User: The target is an EthD domain-containing protein from Chloroflexota.
Target sequence: MIKLVALFTHPPDREAFERHYTGTHMPLVRKMPDLKRVEVARVTGAPRGESPYYLVCEMYWENAEAMNASLASAEGRAVGRDARDFASDLLTMHIAEVENAGSAA
Starting minibinder: MKLEEMTPLELLKLAKYAYDQDFKYRFFIGDKEKAEIYFNLGDKALDELLKKLGKVPKNAKEAFEYFIEISKELEEEVKKANQ

Advisor: Every structure and binding outcome here is a prediction drawn from a computed model of the interface, not a measurement.

User: If we introduce Phe28Tyr into the binder, should we expect it to improve?

Advisor: No, expect a decline. Phe28, on the binder's first helix, lies against the target's strand residues Leu4, Met93 and Ile95, whereas tyrosine keeps only Ile95. The added hydroxyl probably suits this greasy patch poorly. The starting sequence remains the working design.

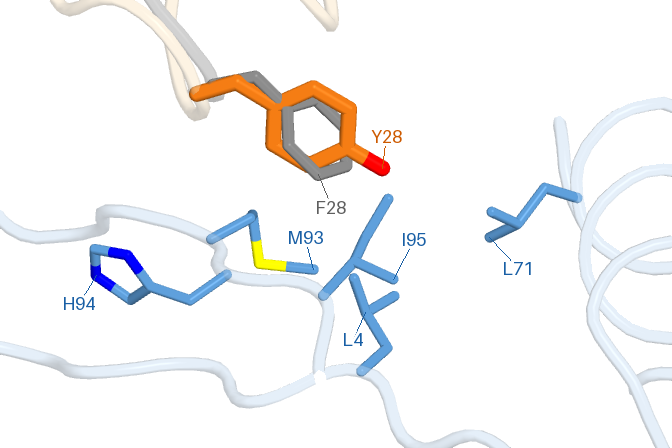
Phe28Tyr, with the old side chain in gray, the new one in orange, and the target's Leu4, Met93, Ile95 and neighbours in blue. Here and below, any dashes link polar atoms that lie close in one sampled model; some don't hold up in repeat predictions, and the text doesn't count them.

User: What's the verdict on Lys61Asp with Ile68Leu?

Advisor: Very favourable: predicted binding improves greatly. Both sit on the binder's third helix. Lys61 has no lasting contact, but aspartate forms a salt bridge with the target's Arg81, despite lying near its Asp85. Leu68 extends isoleucine's contact with the target's Ala74 to Arg77 and Ala78. Charge pairing and a snugger fit could both contribute, and neither is tested alone. This variant becomes the working design.

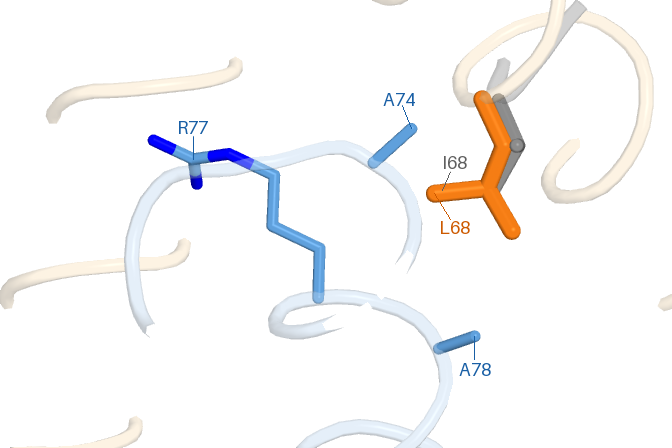
Ile68Leu beside the target's Ala74, Arg77 and Ala78.

User: Is a variant with Lys16Ile, Phe28Trp and Phe64Glu worth synthesizing, going by predicted binding?

Advisor: No, it is predicted to bind far worse, and it cannot be placed reliably on the target. In the working design, Lys16 rests against the target's Arg77, Phe64 against Arg77 and Arg81, and Phe28 against Leu4, Met93, His94 and Ile95. Tryptophan may crowd the strands, or glutamate may remove a useful flat surface, but no single swap can be blamed.

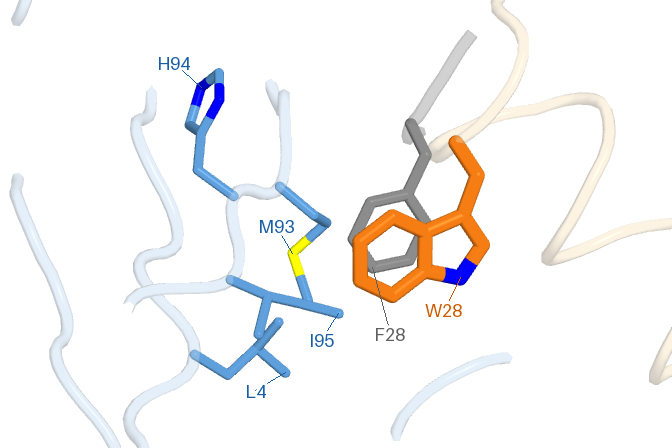
Phe28Trp with the target's Leu4, Met93, His94 and Ile95.

User: Is binding impaired by Arg26Glu?

Advisor: Yes, it is predicted to be impaired. The binder's Arg26, on the first helix, lies along the target's Arg84 despite their like charges and hydrogen-bonds to Ser88. Glutamate only grazes them. The binder's Asp22 picks up a salt bridge to Arg84, evidently without making up the loss. Arginine's reach and hydrogen bonding seem to matter more than opposite charge, so it stays.

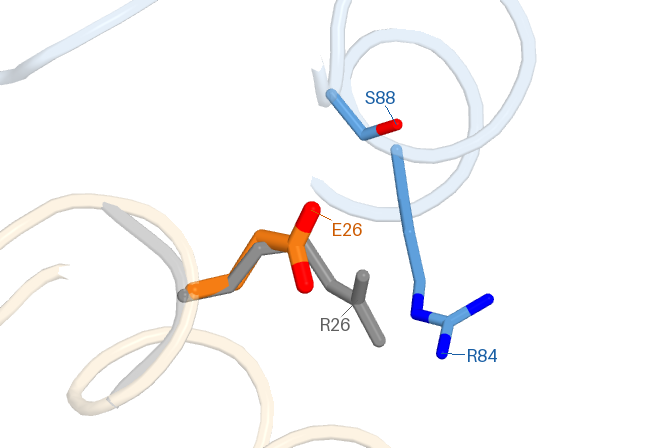
Arg26Glu near the target's Arg84 and Ser88.

User: Compared with the working design, is the Lys16Arg version predicted to bind better?

Advisor: No, predicted binding is on a par. Either side chain leans from the first helix onto the target's Arg77. Arginine adds a hydrogen bond involving the backbone, but also brings positive charges close together, and the effects may cancel. Lys16 is retained.

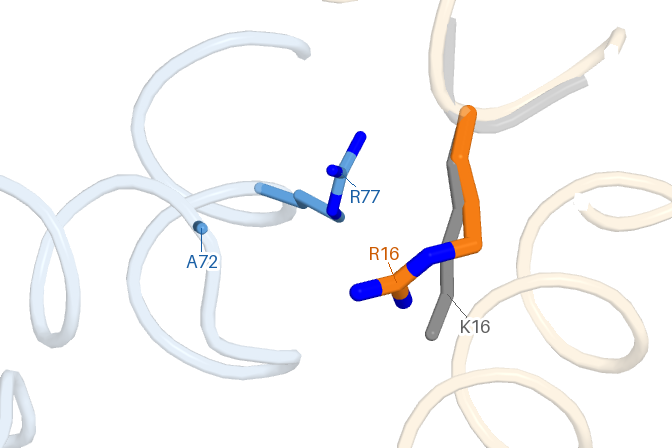
Lys16Arg with the target's Ala72 and Arg77.

User: If we introduce Phe39Val, should we expect an improvement?

Advisor: No, expect no meaningful change. Valine, on the binder's second helix, still touches the target's Arg84 as phenylalanine does, so a ring seems unnecessary here. The salt bridge between the binder's Glu36 and Arg84 disappears with no evident net cost. The working design keeps Phe39.

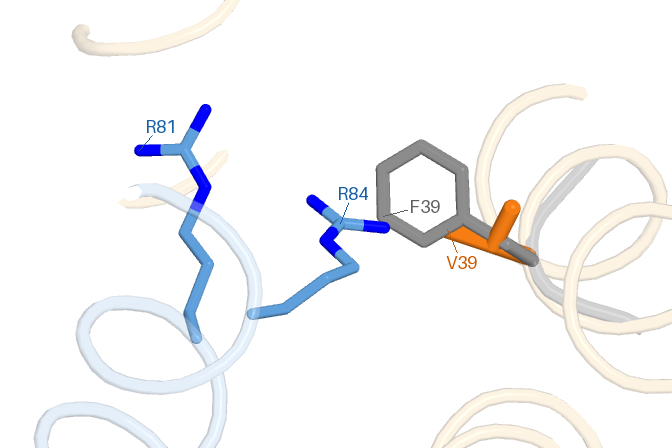
Phe39Val beside the target's Arg81 and Arg84.

User: What's the verdict on Asp20Met?

Advisor: Favourable: modelled binding improves. Asp20, on the first helix, forms a salt bridge with the target's Arg77. Methionine gives that up, lying against Arg77 and reaching the target's Leu71 and Ala72 as well. The binder's Phe23 also meets Leu71, though Lys16 leaves Arg77. Covering nonpolar surface appears to be worth more than this charge pair, and Met20 joins the working design.

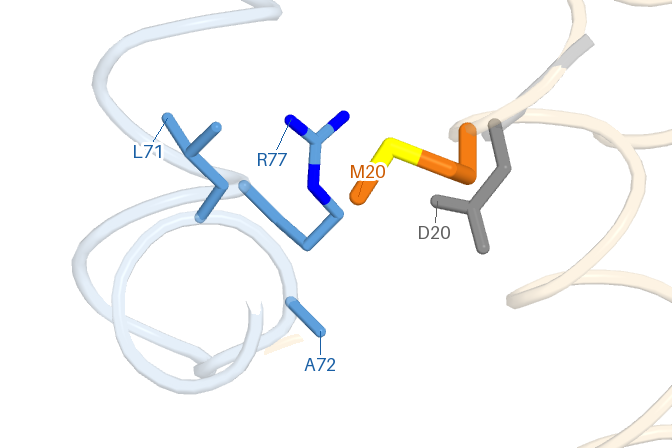
Asp20Met among the target's Leu71, Ala72 and Arg77.

User: Is Met20Leu with Phe27Trp and Lys32Arg worth making if my goal is higher predicted affinity?

Advisor: No, it is expected to bind much worse, with no dependable bound arrangement. Besides altering Met20, it changes Lys32, which pairs with the target's Asp89, and Phe27, which nestles among the target's Ala83, Arg84, Ser88, Leu91 and Met93 and shares a backbone hydrogen bond with Met93. Each swap keeps the general chemistry, suggesting that shape matters in at least one place.

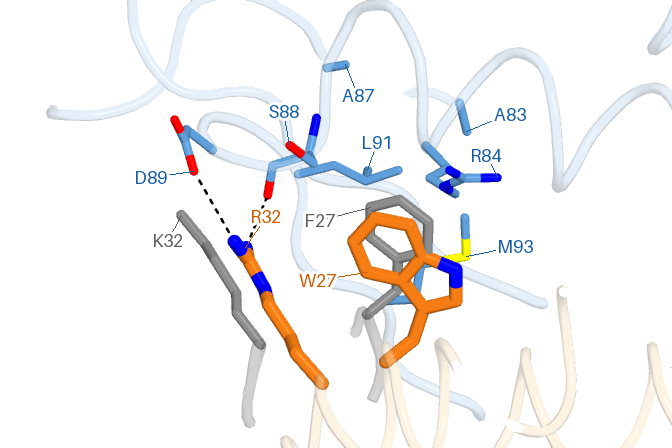
Phe27Trp and Lys32Arg with target residues including Arg84, Asp89, Leu91 and Met93.

User: Is binding impaired by Glu36Gly together with Phe67Thr?

Advisor: Yes, severely in the prediction, which yields no trustworthy complex. The swaps remove the acid that pairs with the target's Arg84 and the third-helix ring that lies against its Arg77. Since the Phe39Val variant loses that salt bridge without apparent harm, the missing ring or glycine's tendency to loosen a helix may matter more, though that is inference.

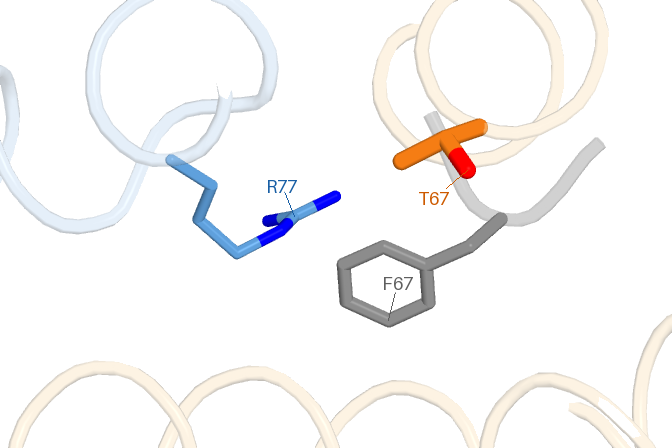
Phe67Thr next to the target's Arg77.

User: Against the working design, is a version with Ile37Glu, Ser71Val and Leu74Tyr expected to bind better?

Advisor: Yes, predicted binding improves. On the binder's third helix, Ser71 only brushes the target's Ala74, while valine settles against it, a natural nonpolar match. Binder positions 37 and 74 make no consistent target contact before or after. Valine offers the most visible explanation, but the others could act through the binder's fold. All three enter the working design.

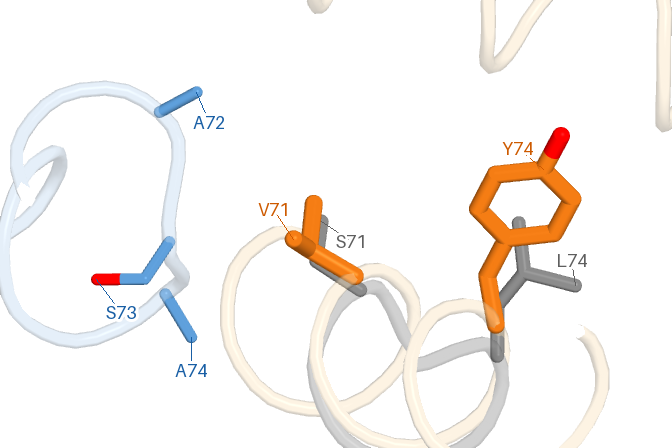
Ser71Val and Leu74Tyr near the target's Ala72, Ser73 and Ala74.

User: If we introduce Glu36Trp and Phe64Leu, should we expect an improvement?

Advisor: No, expect a steep decline, with the binder's placement left uncertain. Tryptophan puts bulk where Glu36 pairs with the target's Arg84, and leucine replaces the ring spanning its Arg77 and Arg81. Aromatic faces sit well against arginine, so Phe64 may be important, but it is never changed alone.

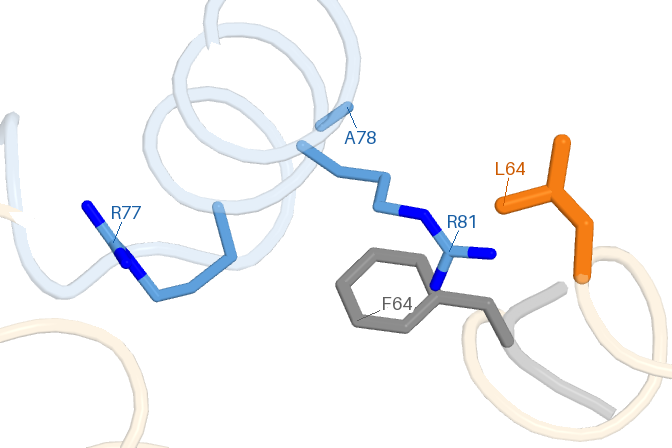
Phe64Leu, laid onto the earlier design's pose, with the target's Arg77, Ala78 and Arg81.

User: What's the verdict on Phe23Gly?

Advisor: Unfavourable, with weaker predicted binding. Phe23 reaches from the first helix to the target's Gly80 and Met93. Glycine holds neither contact, and the binder's Met20 also loses the target's Ala72. The ring probably fills the space that Gly80 leaves open by having no side chain, so Phe23 stays.

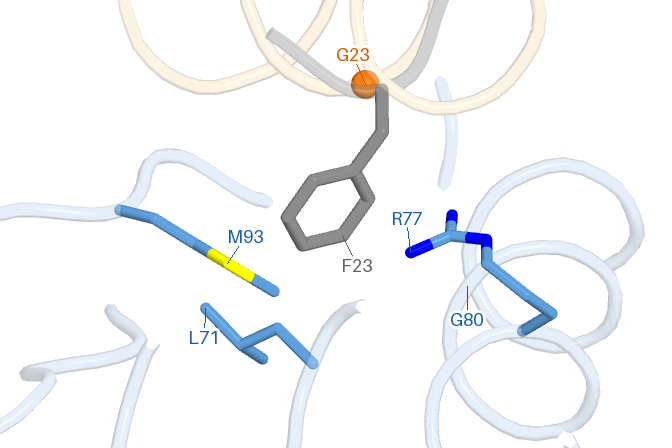
Phe23Gly with the target's Leu71, Arg77, Gly80 and Met93.

User: Is a variant with Tyr19Glu, Phe27Leu and Asp61Gln worth synthesizing?

Advisor: No, it is predicted to bind far worse, and no convincing bound position emerges. Tyr19 only skims the target's Arg77, so it has little direct contact to lose. Leucine, however, shrinks the side chain lodged between the target's helix and strand, and glutamine removes the charge that pairs with its Arg81. Either could be costly.

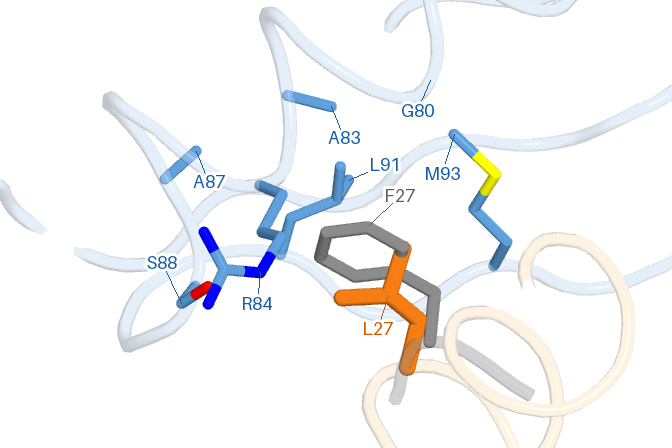
Phe27Leu, laid onto the earlier design's pose, with target residues including Ala83, Arg84, Leu91 and Met93.

User: Is binding impaired by Met20Leu with Phe39Lys?

Advisor: Yes, the prediction is for weaker binding. Leu20 keeps the target's Ala72 and Arg77 but falls short of its Leu71. Lys39 still touches the target's Arg84, now bringing a positive charge, and Arg84 trades the binder's Glu36 for Asp22 as its salt-bridge partner. Shorter reach, charge repulsion or both may be responsible. Neither swap is kept.

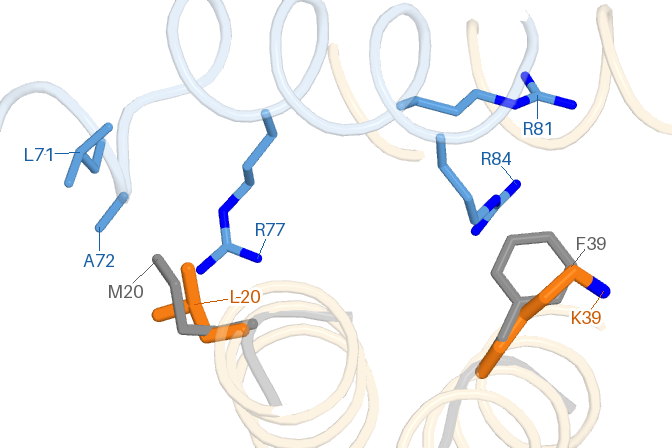
Met20Leu and Phe39Lys with the target's Leu71, Ala72, Arg77, Arg81 and Arg84.

User: Compared with the working design, is the Arg26Lys version predicted to bind better?

Advisor: No, predicted binding declines sharply, and the model cannot settle on a complex. Lysine keeps the charge but lacks arginine's flat, hydrogen-bonding tip, which may be what suits the target's Arg84 and Ser88. That fits the glutamate result too, although the contacts don't explain the size of this drop.

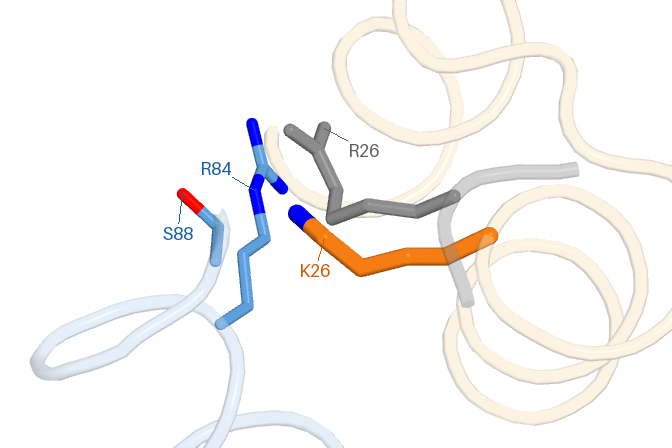
Arg26Lys beside the target's Arg84 and Ser88.

User: If we introduce Phe27Trp alone, should we expect an improvement?

Advisor: No, expect a large decline. Tryptophan touches the same target residues, Ala83, Arg84, Ser88, Leu91 and Met93, but the backbone hydrogen bond to Met93 is gone, and the binder's Phe28 loses the target's His94. The larger ring probably props the binder away from the strand. This swap could also account for the earlier variant containing it.

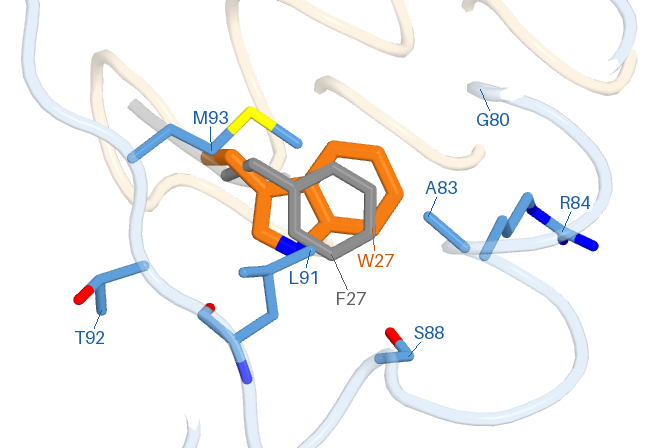
Phe27Trp among target residues including Ala83, Arg84, Ser88, Leu91 and Met93.

User: What's the verdict on Tyr19Asp, Phe27Leu and Glu36Val together?

Advisor: Strongly unfavourable: predicted binding is much weaker, with no reliable docking. The variant alters a marginal contact with the target's Arg77, shrinks the ring beside its Leu91 and Met93, and removes an acid facing its Arg84. Leucine may underfill that site, but both variants carrying it also put an acid at binder position 19, so the cause stays open.

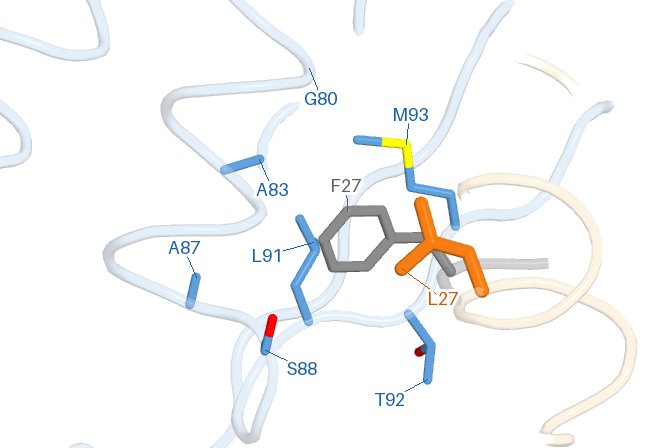
Phe27Leu, laid onto the earlier design's pose, with target residues including Ala83, Ser88, Leu91 and Met93.

User: Is Phe27Tyr with Glu36Leu worth synthesizing, judging by predicted binding?

Advisor: No, it is expected to bind far worse. Tyr27 keeps the target's Ser88, Leu91 and Met93 but loses Ala83, Arg84 and the backbone hydrogen bond. Leu36 hardly reaches Arg84. The binder's Met20 also slips off the target's Leu71 and Arg77, and Phe23 off Gly80. The hydroxyl may shift the whole binder, though its effect is not separated from leucine's.

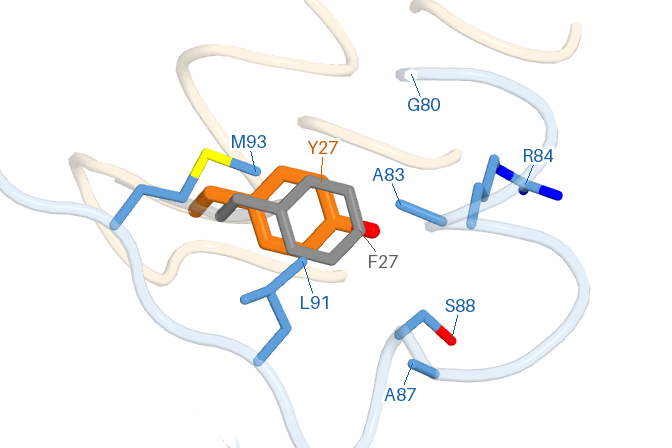
Phe27Tyr with target residues including Ala83, Arg84, Ser88, Leu91 and Met93.

User: Which design is best overall, and what does this target want?

Advisor: The best carries Asp20Met, Ile37Glu, Lys61Asp, Ile68Leu, Ser71Val and Leu74Tyr. It is predicted to bind far better than the start, with a confidently modelled interface.
Final sequence: MKLEEMTPLELLKLAKYAYMQDFKYRFFIGDKEKAEEYFNLGDKALDELLKKLGKVPKNADEAFEYFLEIVKEYEEEVKKANQ

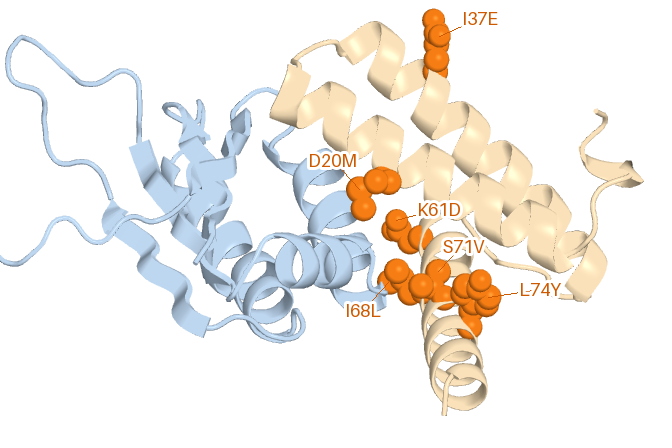
The final complex, with the target pale blue, the binder pale orange and side chains that differ from the start as orange spheres.

The predictions favour a nonpolar face on the binder's first helix. Phe27 fits between the target's helix and strand while hydrogen-bonding through its backbone to Met93, Phe28 covers the target's Leu4, Met93 and Ile95, and Phe23 lies over Gly80. Long, flexible Met20 reaches the target's Leu71 and Ala72.

On the third helix, the favoured design sets Leu68 and Val71 against the target's Ala74, and Phe64 and Phe67 against its arginines, though these are only ever changed in combination. Around them, the binder's Asp61, Glu36 and Lys32 pair with the target's Arg81, Arg84 and Asp89 respectively. Binder position 26 prefers arginine, while position 16 tolerates arginine and position 39 valine.

The predictions argue against replacing Phe27, especially with something bulkier, adding a hydroxyl at 28, stripping the ring from 23, or putting lysine or glutamate at 26. They also caution against choosing by charge alone: beside this target's arginines, a side chain that fits well can do better than an acid.